An isoleucine flanked by arginines on a helix marks this site on PTS sugar transporter subunit IIB, from an Elusimicrobiota bacterium. The binder is a 63-residue minibinder. All structures and binding outcomes here come from computer prediction, not measurement.

Target sequence: MAVVLYRIDNRLVHAQVLEGWLPAVKANMLAVVNDDFVKDEIRMRIAERAVADHMRVAFWTLDQSPMEAARLDQDESLRAVLVFASPNDVLEFIRLGARPPAEVNIGGMHYAISRLSLGRYRTFSDQDREALARLLELGVRLDARATPTDEPVDLMSVIKS

Starting binder: MEKIIYVKVVKLDNGEEEYLEVPAKFLKNPENFDLFIKYLKRKIAYAEFYRDGDFIGSISPYR

This is the structural model for those sequences.
């Protein structure tokens, strides 16, 4: 399977994925699945410059994503990471025809409060919690390590709280 | 109605943090963007970019 990691992080392309997860899973491709990101020239330019020279970068809408993800399997050399902004986006990815991921990594669910707020807490809305519970019902495992070296997290206590 | 991009710059050699306010128009210009990237590499500095309070990306000096 070309996709080696599915990650949820509302920051999308962040140091945790760039410095932690991409090297840890030996990725050679990063795909951002987000309808607003594909329209955001500055975000796309930053992401293109943020990755190593050998890294292929792609920006997909949710509608494009099931077919684009399946197409990657035609190249056995690909090791791709897909990043989504929310658990609901992963549900939509599945609803639109993608095979359910075996596992999803849960990164940041942080929302900036002010232009100077750089908070690092994970914050789950009620909608996020419902979507995560739905993913569990579909048989998707959830990994809540923010970085590959973090200790495993009991997501049931986080989802229920 | 000029949008401001807030940039947190962290020097990796000593951990010093600086906060910059950069007009979005400046970063939309490819030559200015490339100069800013070269600046980060010379300082060995990590940068996080924010717009309207929202994180919009980060760049490492090694990549």
């Amino acid at each position: 399977m070309a996709v080696v990691l599915y990650r949820i992080d509302n920051r999308l392309v962040h140091a945790q994925v760039l410095e932690g997860w991409l090297p840890a899973v030996k990725a050679n491709m990063l795909a951002v699945v987000n309808d607003d990101f594909v329209k955001d020239e500055i975000r796309m330019r930053i992401a293109e410059r943020a990755v190593a020279d050998h890294m292929r970068v792609a920006f997909w809408t949710l509608d494009q994503s099931p077919m684009e993800a399946a197409r990657l399997d035609q190249d056995e050399s690909l090791r791709a990471v897909l990043v989504f902004a929310s658990p609901n986006d992963v549900l939509e990815f599945i609803r639109l025809g993608a095979r359910p991921p075996a596992e999803v990594n849960i990164g940041g669910m942080h929302y900036a409060i002010s232009r100077l707020s750089l908070g690092r807490y994970r914050t789950f809305s009620d909608q996020d919690r419902e979507a995560l519970a739905r993913l569990l019902e579909l048989g998707v495992r959830l990994d809540a390590r923010a970085t590959p070296t973090d200790e495993p997290v009991d997501l049931m206590s986080v989802i229920k709280s | 109605m000029e949008k401001i991009i807030y940039v947190k710059v962290v020097k990796l050699d000593n951990g010093e943090e600086e906060y910059l306010e950069v007009p979005a128009k400046f970063l939309k210009n490819p030559e200015n963007f490339d100069l800013f990237i070269k600046y980060l590499k010379r300082k060995i500095a990590y940068a996080e970019f924010y717009r309207d309070g929202d994180f919009i990306g980060s760049i490492s000096p090694y990549r």

Every change is to the binder. Each mutant is made from, and compared with, the best design so far, initially the starting binder.

## R51H/D54R

Problem: Is the binder predicted to bind better with R51H/D54R?

Solution: No, worse. R51, on strand 3, forms a salt bridge with target D40, which the shorter, mostly neutral histidine loses. Position 54 goes from grazing target A112 to no steady contact. A new hydrogen bond from binder R63 to the target's A50 backbone apparently cannot compensate.

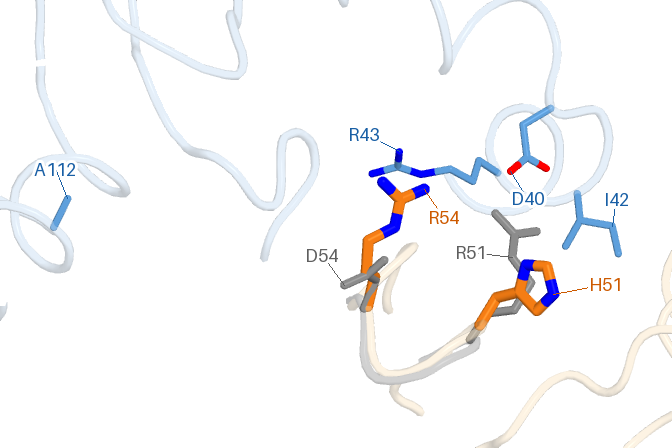
R51H/D54R near target D40, R43 and A112, with old side chains gray, new ones orange and target residues blue. Only one of the repeated predictions is pictured each time, with dashes for its possible hydrogen bonds; some don't hold up in repeat predictions, and the text doesn't count them.

## F49L/I56W

Problem: Does F49L/I56W improve predicted recognition of the target?

Solution: No, it worsens sharply, with no reliable pose. Binder F49 and I56, on neighboring strands, both rest against target I46, and I56 also touches target R43. Tryptophan may overcrowd this patch, though either change could be responsible.

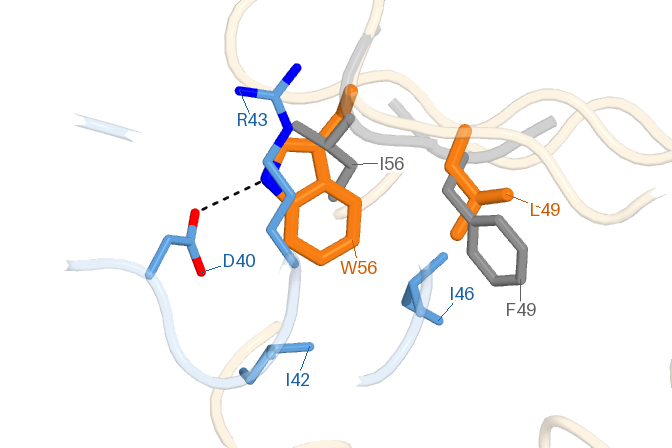
F49L/I56W beside target R43 and I46.

## F33W/D34W

Problem: How would F33W/D34W alter modelled engagement with the target?

Solution: It weakens greatly, and the binder's placement becomes uncertain. On helix 2, F33 lies against target R45, I46 and R49, while D34 pairs with that R49. Two tryptophans remove the charge and probably add too much bulk.

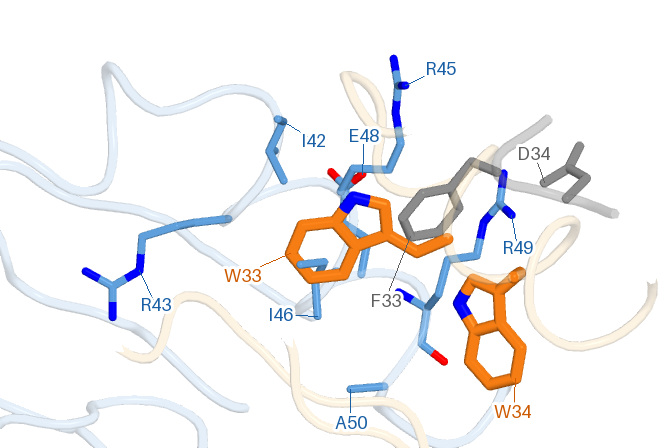
F33W/D34W overlaid on the earlier pose, near target R45, I46 and R49.

## F33K/D34A

Problem: Does the F33K/D34A mutant gain or lose predicted affinity?

Solution: It loses a great deal, and no dependable complex emerges. Lysine would bring positive charge between target R45 and R49, while alanine cannot keep the salt bridge to R49. Both plausibly hurt.

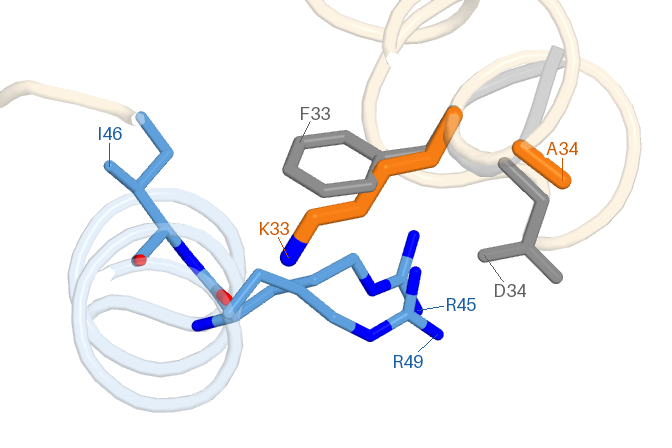
F33K/D34A overlaid on the earlier pose, beside target R45, I46 and R49.

## E48Q/F55Q

Problem: Should the binder be expected to bind better with E48Q/F55Q?

Solution: No, worse. Position 48 has no steady target contact either way. F55, on strand 4, leans on target R11 and H14, and glutamine loses both, suggesting that this loop favors a broad aromatic face.

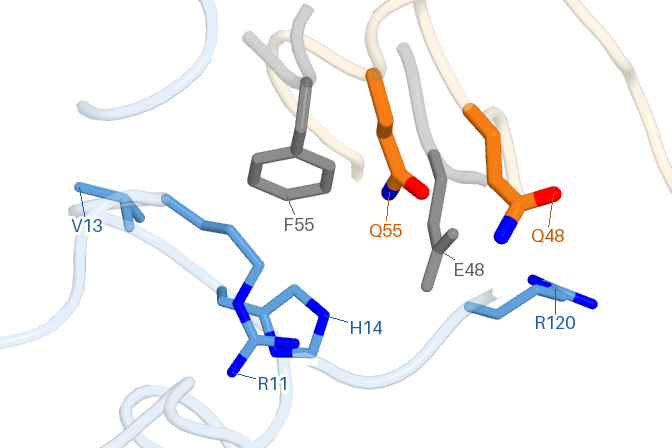
E48Q/F55Q near target R11 and H14.

## F33N/S58K

Problem: Does F33N/S58K confer better recognition in the model?

Solution: No, recognition is far poorer and the pose unresolved. Asparagine removes the binder's ring from target I46. S58, on strand 4, only brushes a largely nonpolar patch including target V13, A15 and L18, where lysine's charge may also be unwelcome.

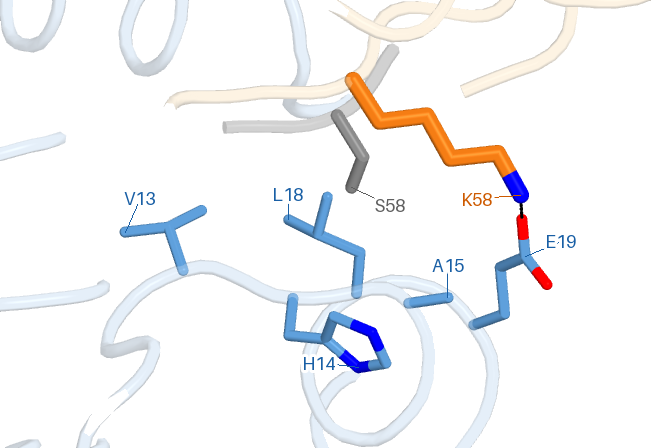
S58K near target V13, H14, A15 and L18.

## F33Q/I56D

Problem: What would F33Q/I56D do to predicted engagement?

Solution: It weakens it severely, leaving no trustworthy pose. Two hydrophobic binder residues covering target I46 become polar, one of them charged, which probably undoes the interface's nonpolar center.

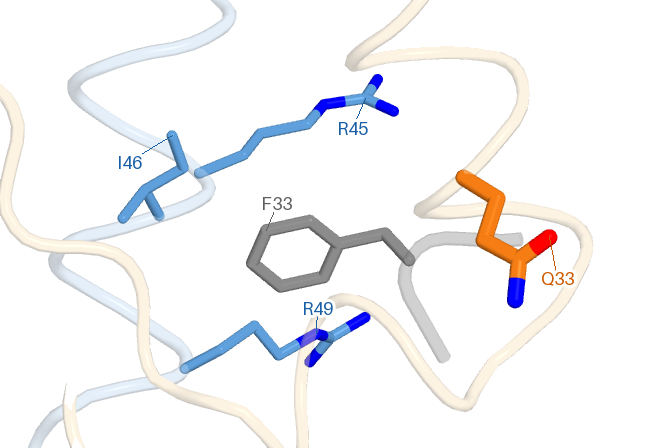
F33Q beside target R45, I46 and R49.

## Y6V/F33K

Problem: Does computed affinity rise or fall with Y6V/F33K?

Solution: It falls steeply, with no convincing placement. Y6, on strand 1, has no steady target contact, so suspicion falls on the lysine, which replaces a ring with positive charge beside target R45 and R49.

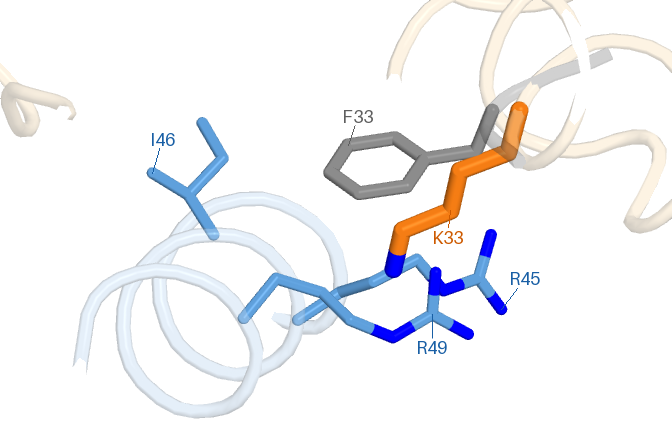
F33K overlaid on the earlier pose, near target R45, I46 and R49.

## A24W/S60R

Problem: Is predicted binding better with A24W/S60R?

Solution: No, about the same. W24, on helix 1, packs against target I42, which alanine only skims. Loop residue R60 forms a salt bridge with target E19, which serine hardly reaches. These contacts do not explain the lack of gain, and neither change is kept.

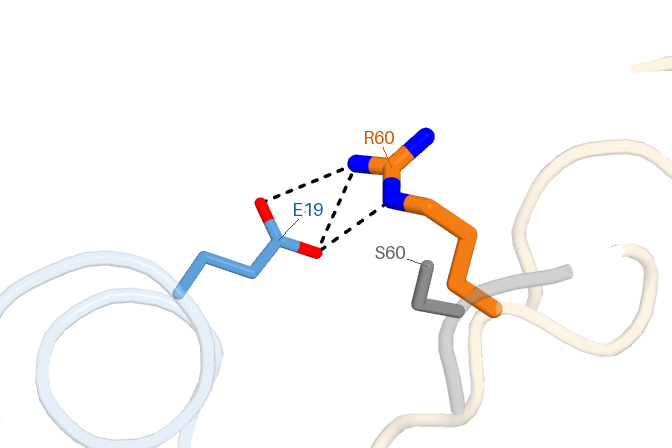
S60R beside target E19.

## Y6A/I59L

Problem: Does Y6A/I59L improve modelled recognition?

Solution: No, it is essentially unaffected. Position 6 stays out of steady contact. On strand 4, I59 touches target I46 and A50, whereas leucine touches target R49 and A50, apparently an even trade. The mutant is set aside.

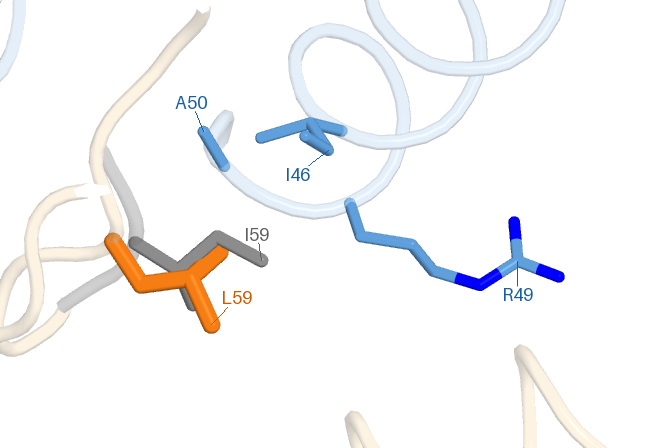
I59L near target I46, R49 and A50.

## Y19I/I56E

Problem: How is Y19I/I56E expected to affect engagement?

Solution: It weakens it greatly. Position 19, on strand 2, makes no steady target contact either way. E56 keeps the backbone hydrogen bond to target R43 and adds a salt bridge there, but leaves target I46 and nears the like-charged D40. Those costs likely outweigh the bridge.

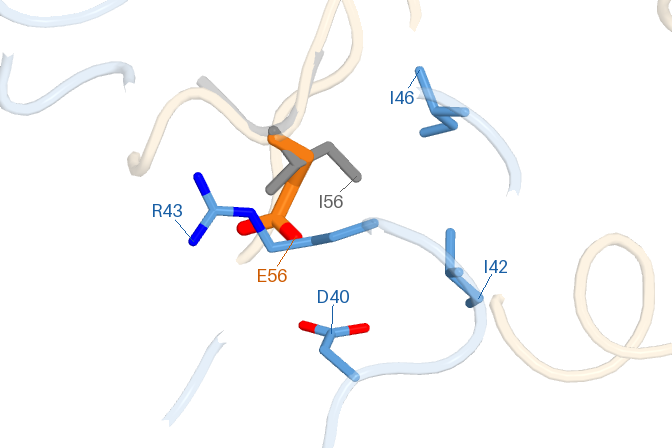
I56E among target D40, R43 and I46.

## R51M/G53A

Problem: Does the R51M/G53A mutant gain or lose modelled affinity?

Solution: It loses heavily. Uncharged methionine gives up the salt bridge to target D40. Binder G53 grazes target A112 and R115, while alanine makes no steady contact and may strain the loop. Their effects cannot be separated.

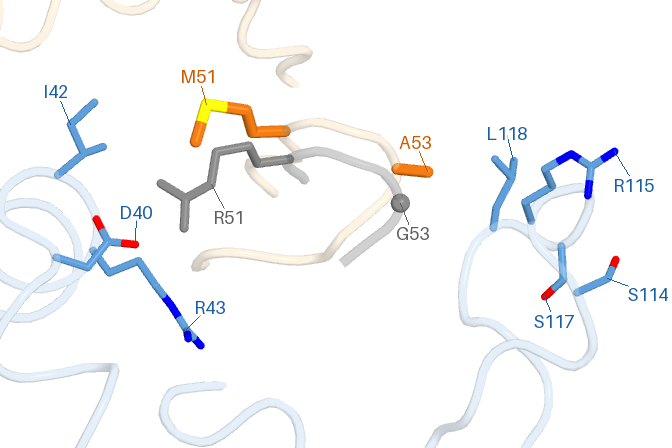
R51M/G53A near target D40 and R115.

## F49L/I56V

Problem: Is the binder computed to bind better with F49L/I56V?

Solution: No, much worse. L49 still touches target I46, but the shorter V56 retains only packing against target R43, losing its backbone hydrogen bond. Binder L27, K28 and F33 all lose contacts with target R45, while new ones form at target H14 and R49. The smaller side chains seem to let the binder shift.

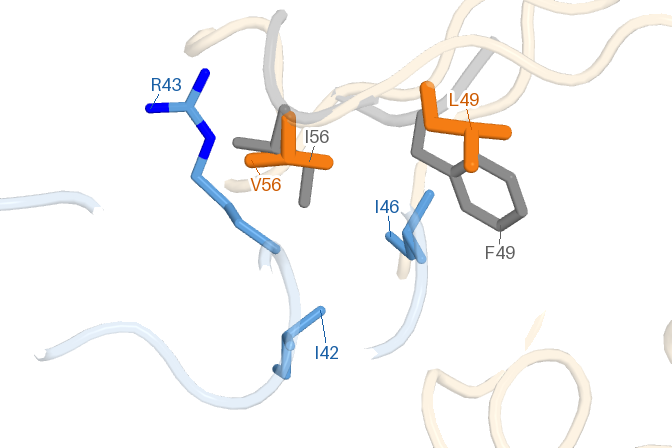
F49L/I56V beside target R43 and I46.

## A24G/I56Q

Problem: Does A24G/I56Q enhance predicted recognition?

Solution: No, it deteriorates badly, and the pose is in doubt. Glutamine puts a polar group where I56 covers target I46. Glycine removes a light touch on target I42 and may also loosen helix 1.

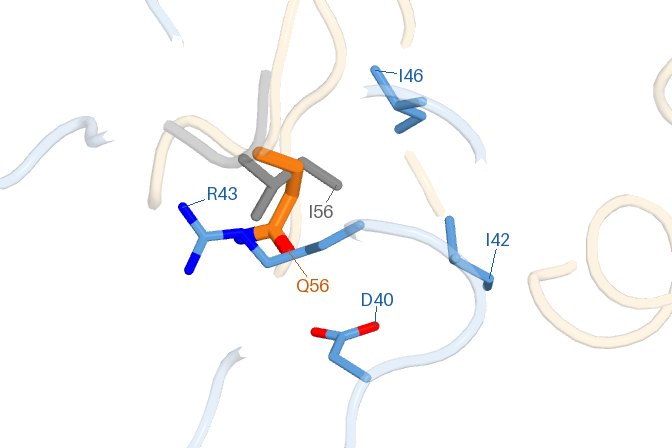
I56Q near target R43 and I46.

## R51K/F55E

Problem: How would R51K/F55E affect computed engagement?

Solution: It weakens it. Lysine preserves the salt bridge to target D40, but E55 merely brushes target H14 and R43. Losing the ring against target R11 and H14 is the likelier cause, as with F55Q.

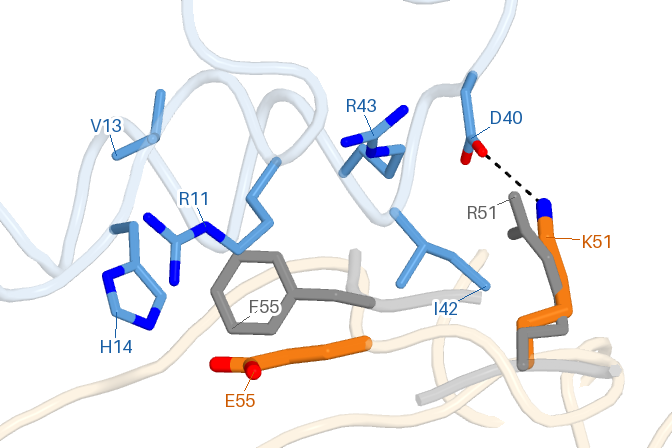
R51K/F55E near target R11, H14, D40 and R43.

## Y6V/F49I

Problem: Does Y6V/F49I gain or lose predicted affinity?

Solution: Neither; it is roughly conserved. Position 6 still lacks steady contact, and I49 keeps the packing on target I46, so a ring seems optional here. Binder K28 lets go of target I42 and R45, while binder K41 gains a hydrogen bond to the target's R49 backbone. Neither change is retained.

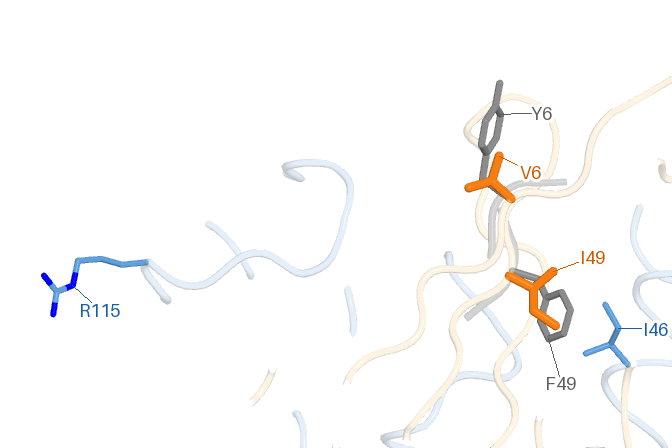
Y6V/F49I with target I46 and R115.

## K8M/G57K

Problem: Does the model predict better binding with K8M/G57K?

Solution: No, far worse, without a credible pose. K8, on strand 1, has no steady target contact. G57, on strand 4, sits close to target V13 and I46, probably leaving no room for lysine.

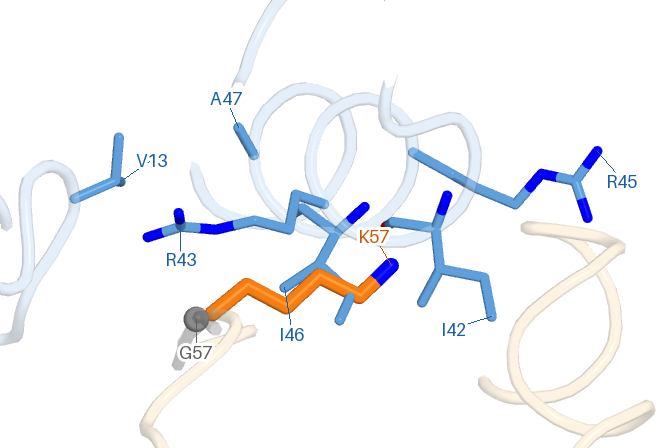
G57K overlaid on the earlier pose, near target V13 and I46.

## L27F/P30D

Problem: Does L27F/P30D confer improved predicted recognition?

Solution: Yes, recognition improves. On helix 2, P30 hardly touches target R45, whereas D30 forms salt bridges with both R45 and R49. On helix 1, F27 only grazes target I42 and R45, losing L27's backbone hydrogen bond, while binder K28 gains packing on target E41. Charge pairing is the likely benefit, though it is not tested alone. Both changes carry forward.

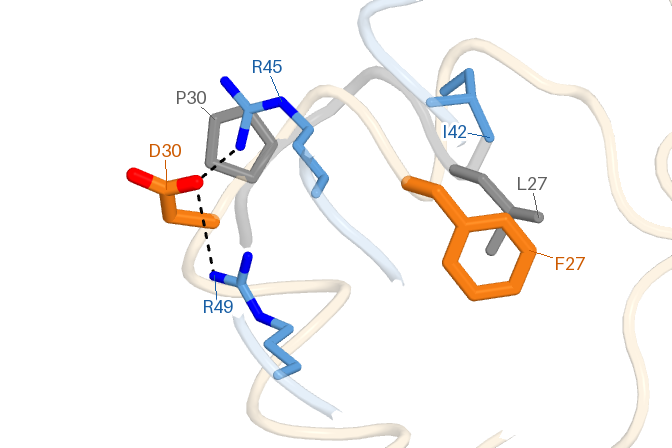
L27F/P30D beside target I42, R45 and R49.

## S58F/R63V

Problem: How would S58F/R63V alter predicted engagement?

Solution: It strengthens it. F58 settles against target A15, L18 and E19, which serine at most brushes. At the binder's tip, V63 keeps arginine's contact with target A50 and adds V51, although binder I37 loses target R49. Broader nonpolar packing probably explains the gain, and both changes are kept.

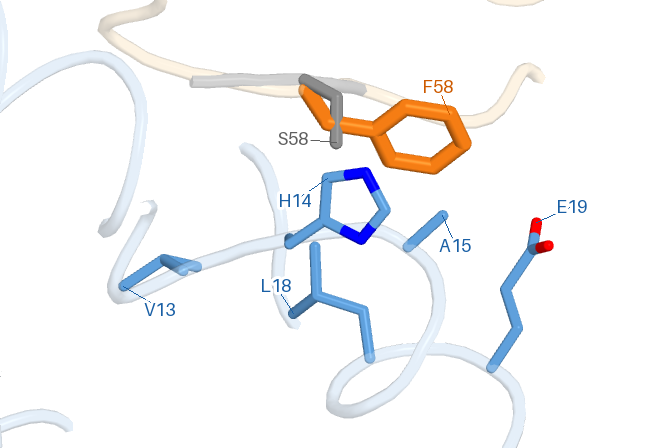
S58F against target A15, L18 and E19.

## What the target wants

The best design overall carries L27F/P30D/S58F/R63V. It is predicted to bind far better than the start, with a confidently modelled interface.

Final binder: MEKIIYVKVVKLDNGEEEYLEVPAKFFKNDENFDLFIKYLKRKIAYAEFYRDGDFIGFISPYV

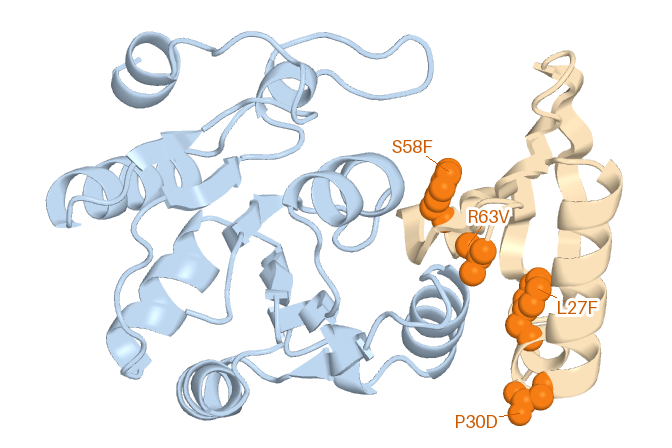
The final complex, with the target pale blue, the binder pale orange and changed side chains as orange spheres.

The predictions favor hydrophobic cover for target I46, supplied by binder F33, F49, I56 and I59. Isoleucine at 49 and leucine at 59 appear tolerated, but every mutant replacing F33 or I56 fares far worse, always alongside a second change.

Around this center, they favor binder D30 and D34 facing target R45 and R49, and a positive residue at 51 facing target D40. The backbones of binder F27 and K28 also hydrogen-bond to target R45 in the final model. Aromatic rings suit position 55, against target R11 and H14, and position 58, against target A15 and L18, while V63 covers target A50 and V51.

The predictions argue against polar or oversized residues at 33 and 56, shrinking 49 and 56 together, a long charged side chain at 57, and giving up central packing to gain a salt bridge.